# Side-chain choices in a minibinder against a Collinsella DUF2087 protein

A lone tryptophan, set in a helix with a leucine beside it and a serine one turn away, marks the binding site on this DUF2087 domain-containing protein from Collinsella. The target's N-terminal helix and a stretch near its C-terminus complete the surface. All structures and binding effects described here are predicted by computation, and none has been measured in a laboratory.

Target sequence: MDELIDFKKRFLKNGELVSIPKKESYKRIMLLWAVSFFELNTSYTELQVNRVLSQLYPDYAVLRRYLVDYGFLLRDERGLKYEVNRDVHGIES

Starting minibinder, 69 residues: QNITEKELEEAFEYAVKVRGNPEEVFIIFILRAEPYLKSDKSLKKAFKKLAKKVFGKDSKKVDEYFKEQ

Predicted structure:
């Protein structure tokens, strides 16, 4: 609860991300929030991913990279298709 | 139209089935609802009640959060 309150205060303004947190627990909250804008069982092109993320943060490529690197989005070998990782909660532990 | 407490609880329970962690699901839900909490008192009340179920004995922190929004 305390980290949620602090994240909202420091990193969100009017539903938009203002900066990328450095602390890993805040990054997880940010990435949980960002991935929630994608639908499960849906394939996205990179352009479609960028379109969603650009509404959340101006540097959408950085946000996309975090989502992939932390395992919230799954990306195919060639980077042509993205989908939500349904097991995202298992990655943190 | 007002989202009922029951509708929020049903959506929450379904999301927990899919994602498995109630605290993380609540974080997603409240952050997505944030822009609407000021103008929709019934939504704010429903989220406050849900937060008390999820965070249990941390109800003072819950009250503080919803007092600000």
């Amino acid at each position: 609860m305390d980290e949620l309150i602090d994240f909202k205060k420091r990193f969100l303004k009017n539903g938009e991300l203002v900066s990328i947190p450095k602390k890993e627990s805040y990054k997880r909250i940010m990435l949980l929030w960002a991935v929630s804008f994608f639908e499960l069982n849906t394939s996205y092109t990179e352009l479609q991913v960028n379109r969603v993320l650009s509404q959340l943060y101006p540097d959408y490529a950085v946000l996309r990279r975090y989502l992939v690197d932390y395992g919230f989005l799954l990306r195919d070998e060639r980077g042509l298709k993205y989908e939500v990782n349904r097991d995202v909660h298992g990655i943190e532990s | 139209q007002n989202i009922t407490e029951k509708e929020l609880e049903e959506a929450f329970e379904y999301a927990v089935k899919v994602r498995g962690n109630p605290e993380e699901v609540f974080i997603i839900f409240i952050l997505r609802a944030e822009p609407y909490l000021k103008s929709d008192k019934s939504l704010k009340k429903a989220f406050k009640k849900l937060a008390k179920k999820v965070f249990g004995k941390d109800s003072k922190k819950v009250d503080e959060y919803f007092k600000e929004q």

The binder lays helix 2 across the site, while helices 3 and 4 meet the target's N-terminus. Each variant is compared with the baseline, the best design up to that point.

## I28L

Binder Ile28, in helix 2, rests against target Leu32. With leucine here, predicted affinity increases greatly, and I28L enters the baseline. Leu28 meets target Ser36, while binder Arg32 gains a hydrogen bond to the backbone of target Phe38 and contact with target Leu40. Moving the side-chain branch one carbon outward may let the helix seat better.

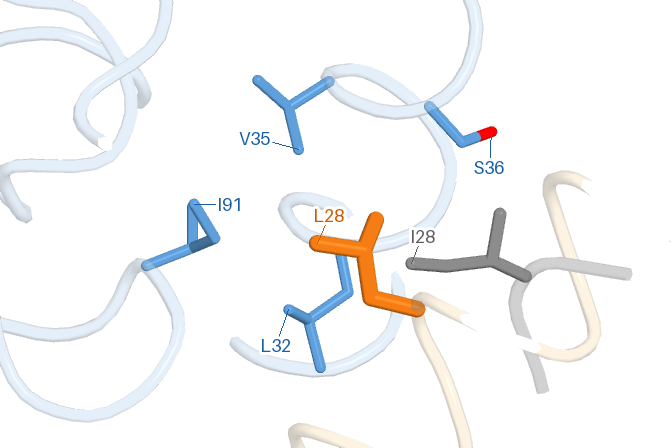
I28L beside target Leu32, Val35 and Ser36, with the old side chain gray, the new one orange and target residues blue. Dashes in these pictures mark polar contacts in a single prediction; the text follows the consensus of the predictions, so the two can differ.

## L28Y

Tyrosine replaces binder Leu28, which lies against target Ser36. The variant ranks about level with the baseline, so leucine stays. The ring contacts target Leu32 and Val35, suggesting room for a larger residue that, like leucine, branches at its gamma carbon.

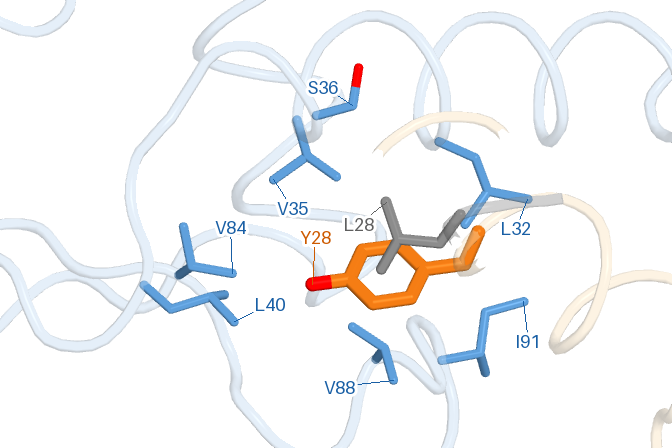
L28Y with target Leu32, Val35, Ser36 and Val88.

## Y65F

In helix 4, binder Tyr65 covers target Met1 and Ile5. Removing its hydroxyl decreases predicted affinity. Phenylalanine keeps both partners and adds target Leu4, so lost packing is an unlikely cause. The hydroxyl may suit this partly polar edge, and a new approach of binder Asp58 to target Asp2 could add repulsion.

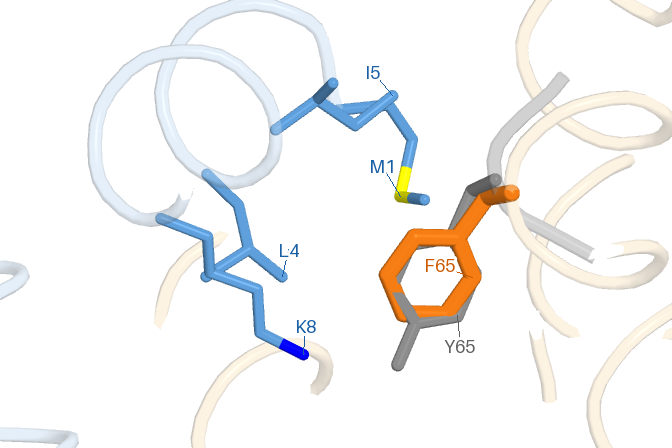
Y65F with target Met1, Leu4, Ile5 and Lys8.

## K61Y

Binder Lys61, in helix 4, sits against target Asp2. Changing it to tyrosine leaves predicted affinity essentially unchanged, and the baseline stands. The ring spans target Met1, Asp2 and Ile5, but this broader contact may only offset the loss of a favorable charge.

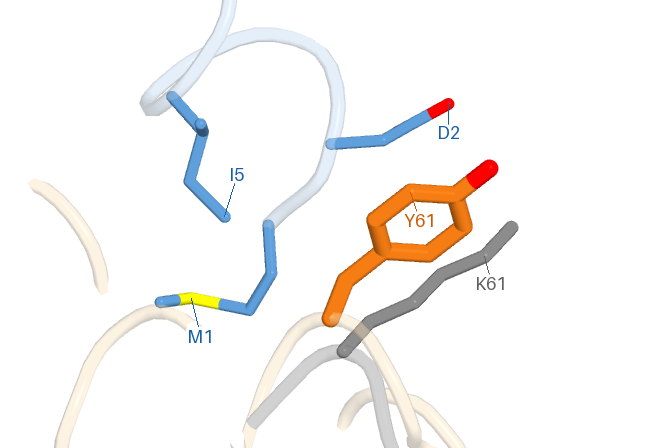
K61Y near target Met1, Asp2 and Ile5.

## L31I

This mutation swaps binder Leu31, the helix 2 residue touching target Trp33, for isoleucine. The variant ranks lower. Ile31 still reaches the tryptophan and adds target Leu32, but binder Arg32 loses target Leu40. Branching next to the backbone may shift the helix unfavorably.

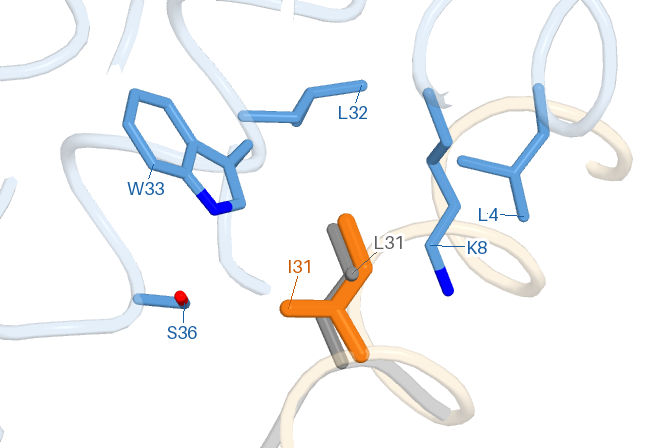
L31I among target Leu4, Leu32, Trp33 and Ser36.

## E24Q

Binder Glu24, early in helix 2, forms a salt bridge with target Arg28 and leans on target Leu32. Predicted affinity decreases when it becomes glutamine. The neutral amide only grazes target Leu32 and His89. Since the two side chains are similar in size, the missing charge pair is the likely cost.

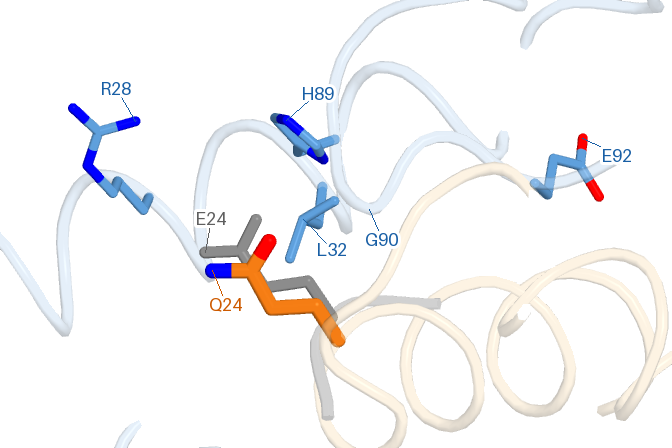
E24Q with target Arg28, Leu32 and His89.

## G20Y

Tyrosine replaces binder Gly20, a loop residue in faint contact with target His89. The result ranks below the baseline. The new ring finds no lasting partner on the target, and the turn between binder helices 1 and 2 may need backbone angles that glycine adopts more easily.

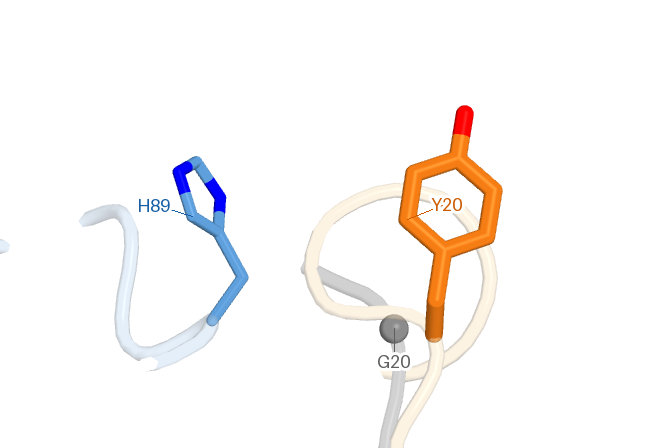
G20Y near target His89.

## R19L

Binder Arg19, in helix 1, brushes the target from Arg86 through His89. With leucine in its place, predicted affinity decreases. Leu19 does settle against target Val88, but a long, polar side chain may be better suited to this largely polar stretch and its backbone carbonyls.

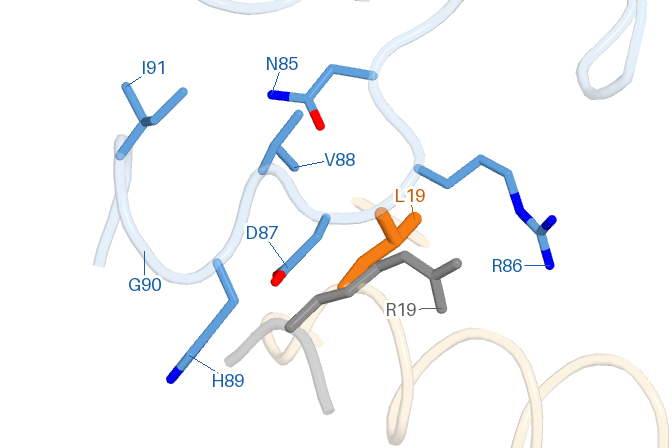
R19L alongside target Arg86, Asp87, Val88 and His89.

## E34D

Late in helix 2, binder Glu34 pairs with target Lys8. Aspartate, one methylene shorter, ranks lower. The salt bridge survives, and binder Tyr65 even gains contact with target Leu4 and a hydrogen bond to target Lys8. The contacts do not explain the decline, though shorter reach could strain the charge pair.

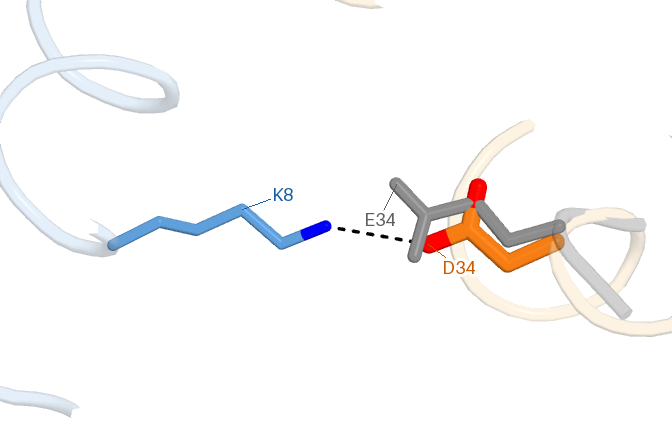
E34D opposite target Lys8.

## F26M

Binder Phe26, in helix 2, touches target Met1. Methionine here makes no appreciable difference to predicted affinity and is not carried forward. Met26 has no persistent target contact, but binder Val62 picks up target Met1 and binder Tyr65 engages target Leu4 and Lys8, which may compensate.

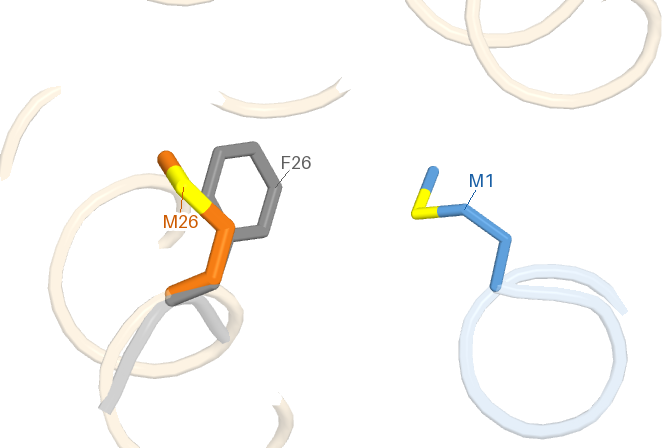
F26M beside target Met1.

## I27M

From helix 2, binder Ile27 bridges target Leu4 and Leu32. Substituting methionine decreases predicted affinity. The new side chain keeps target Leu4 but trades Leu32 for Ile29. A compact, less flexible residue probably fits better between these target helices.

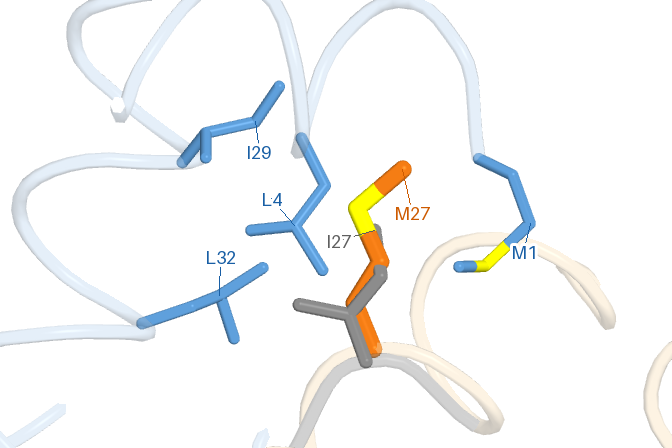
I27M among target Leu4, Ile29 and Leu32.

## I30L

Binder Ile30, in helix 2, only skims target Leu4. The leucine variant ranks about the same, leaving the baseline as it is. Leu30 contacts target Met1 instead, consistent with a peripheral position that accepts either shape.

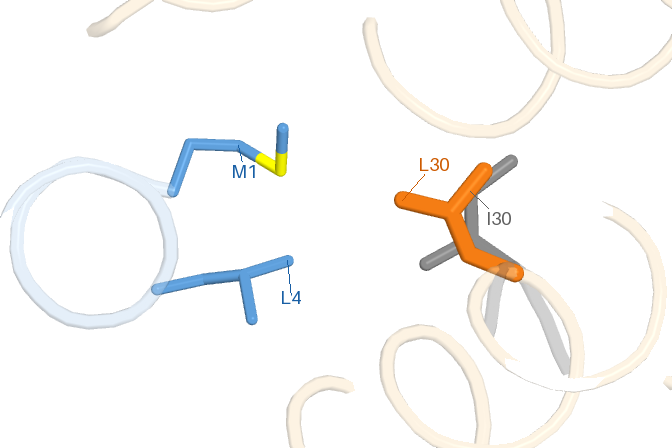
I30L with target Met1 and Leu4.

## Y65W

Tryptophan replaces binder Tyr65 over target Met1 and Ile5. Predicted affinity decreases. The indole touches the same residues, so the contacts offer no clear cause. Its extra bulk finds no new partner, and it may reproduce tyrosine's shape and polarity poorly.

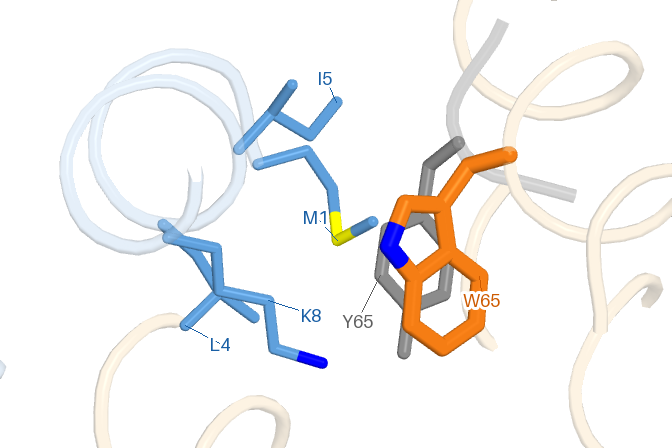
Y65W alongside target Met1, Leu4, Ile5 and Lys8.

## E24F

Here phenylalanine replaces binder Glu24, the partner of target Arg28 and Leu32. This variant ranks lower. The ring preserves contact with target Leu32 but cannot form the salt bridge. Together with the glutamine result, this suggests that the negative charge matters beyond any packing.

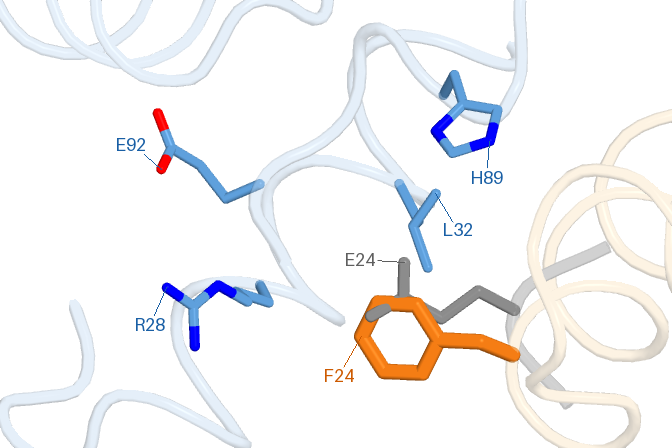
E24F near target Arg28, Leu32, His89 and Glu92.

## F29M

Binder Phe29 lies in helix 2 without sustained contact with the target. On mutation to methionine, predicted affinity increases, and F29M joins I28L in the baseline. Met29 has no regular target partner either, so interface contacts do not account for the gain. An effect on the binder's own packing is possible.

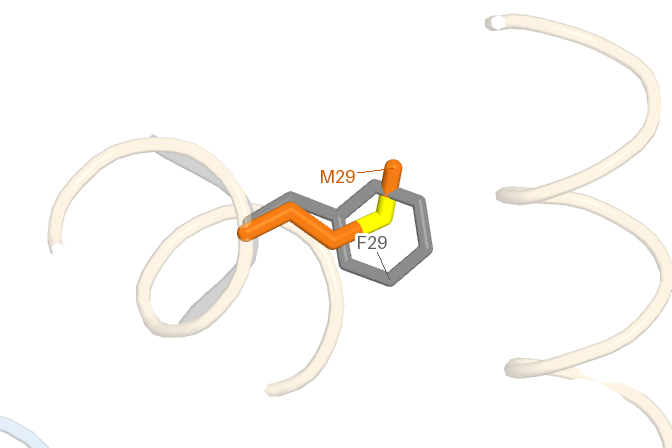
F29M, with no target residue close enough to be drawn.

## E34Q

Glutamine neutralizes binder Glu34, which forms a salt bridge with target Lys8. The variant ranks far lower. Gln34 makes only glancing contact with the lysine, and gains elsewhere, including a hydrogen bond from binder Arg19 to the backbone of target Asn85, do not make up for it. Given the aspartate result, both charge and length appear to matter.

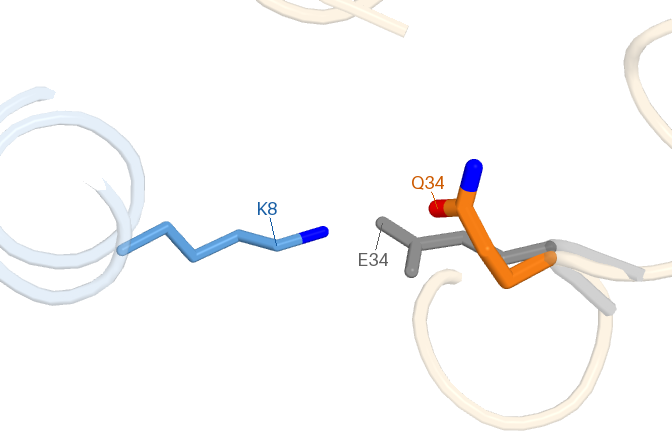
E34Q opposite target Lys8.

## Y65Q

Binder Tyr65, lying on target Met1 and Ile5, becomes glutamine. Predicted affinity decreases sharply. The binder cannot be placed reliably on the target, so no new contacts can be described. Polarity without a ring seems insufficient, and the phenylalanine and tryptophan variants suggest that tyrosine's particular combination is preferred.

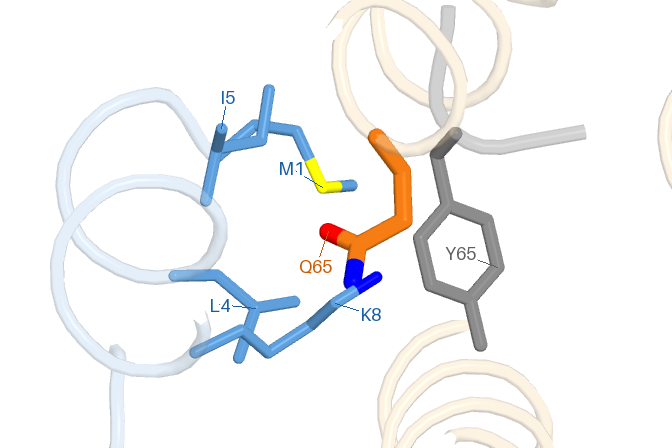
Y65Q with target Met1, Leu4, Ile5 and Lys8.

## L28M

In the current baseline, binder Leu28 nestles among target Leu32, Ser36 and Val88. Methionine at this position ranks far lower. It retains target Leu32 and Val88 but loses Ser36, while binder Glu24 parts from target Leu32 and binder Leu31 from target Leu4. An unbranched chain may fail to brace helix 2 as leucine and tyrosine do.

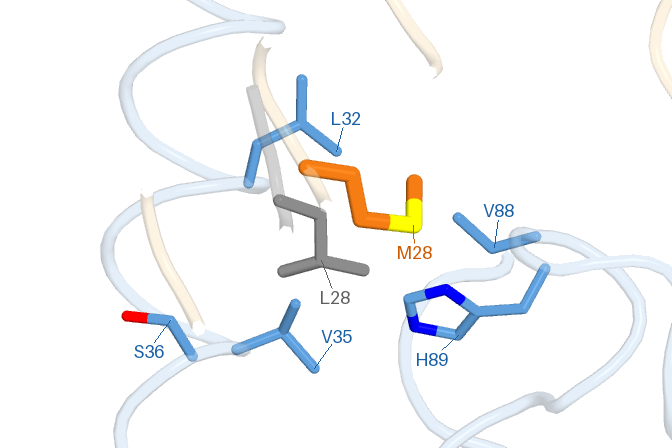
L28M among target Leu32, Ser36, Val88 and His89.

## K61A

Binder Lys61, now touching target Asp2 and Ile5, is trimmed to alanine. Predicted affinity increases, and the mutation is kept. Ala61 sits against target Met1 and Asp2, and binder Tyr65 gains target Leu4. Tyrosine also removes the charge and reaches Met1, without benefit, so alanine's small size or helix preference is the more likely advantage.

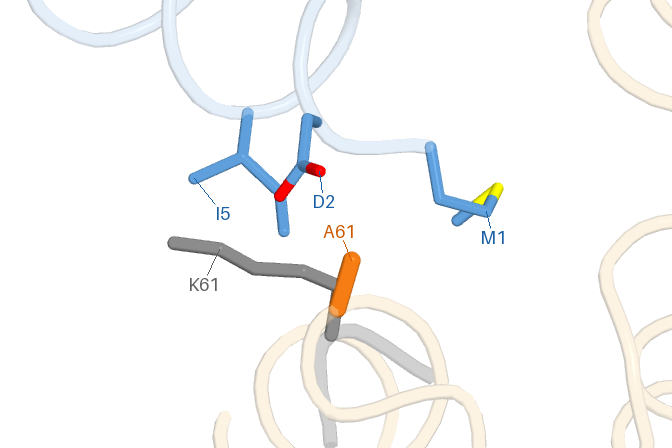
K61A beside target Met1, Asp2 and Ile5.

## I28L, F29M and K61A together

The best design of the series carries these three mutations. It ranks far higher than the starting design, and its interface is predicted with confidence.

Final sequence: QNITEKELEEAFEYAVKVRGNPEEVFILMILRAEPYLKSDKSLKKAFKKLAKKVFGKDSKAVDEYFKEQ

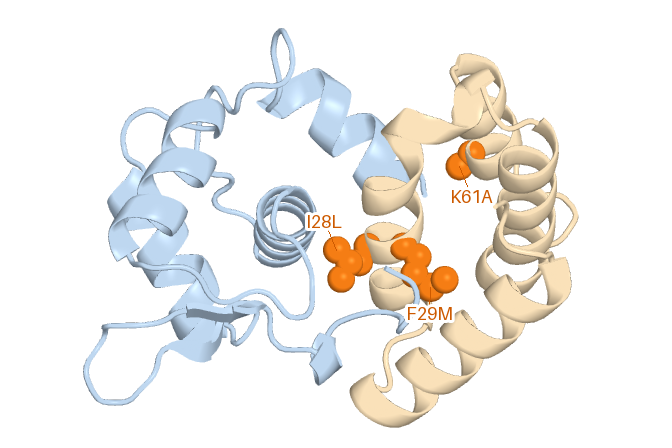
The whole final complex, with the target pale blue, the binder pale orange and the I28L, F29M and K61A side chains as orange spheres.

## What the predictions favor

The modelled interface centers on a hydrophobic face of binder helix 2. Ile27 spans target Leu4 and Leu32, Leu28 meets target Leu32, Ser36 and His89, and Leu31 lies against target Leu32 and Trp33. Shape appears to count as well as hydrophobicity: the predictions disfavor isoleucine at 28 or 31 and methionine at 27 or 28, while tolerating tyrosine at 28.

At either end of this face, they favor glutamates at binder positions 24 and 34, paired with target Arg28 and Lys8. Neutral replacements rank lower at both, as does the shorter acid at 34. Binder Arg19, which hydrogen-bonds to the backbone of target Val88, is preferred to leucine, and its neighbor Gly20 to tyrosine. Binder Arg32 bonds to the backbone of target Val35 and Phe38, though no variant tests it.

Against the target's N-terminus, the predictions favor binder Tyr65 over phenylalanine, tryptophan and especially glutamine, with a small alanine one turn away at 61. Binder positions 26 and 30 each tolerate the hydrophobic swap tried, and methionine is preferred at 29, away from the interface. Extra bulk is a poor guide on this target, since none of the larger aromatic replacements increases predicted affinity.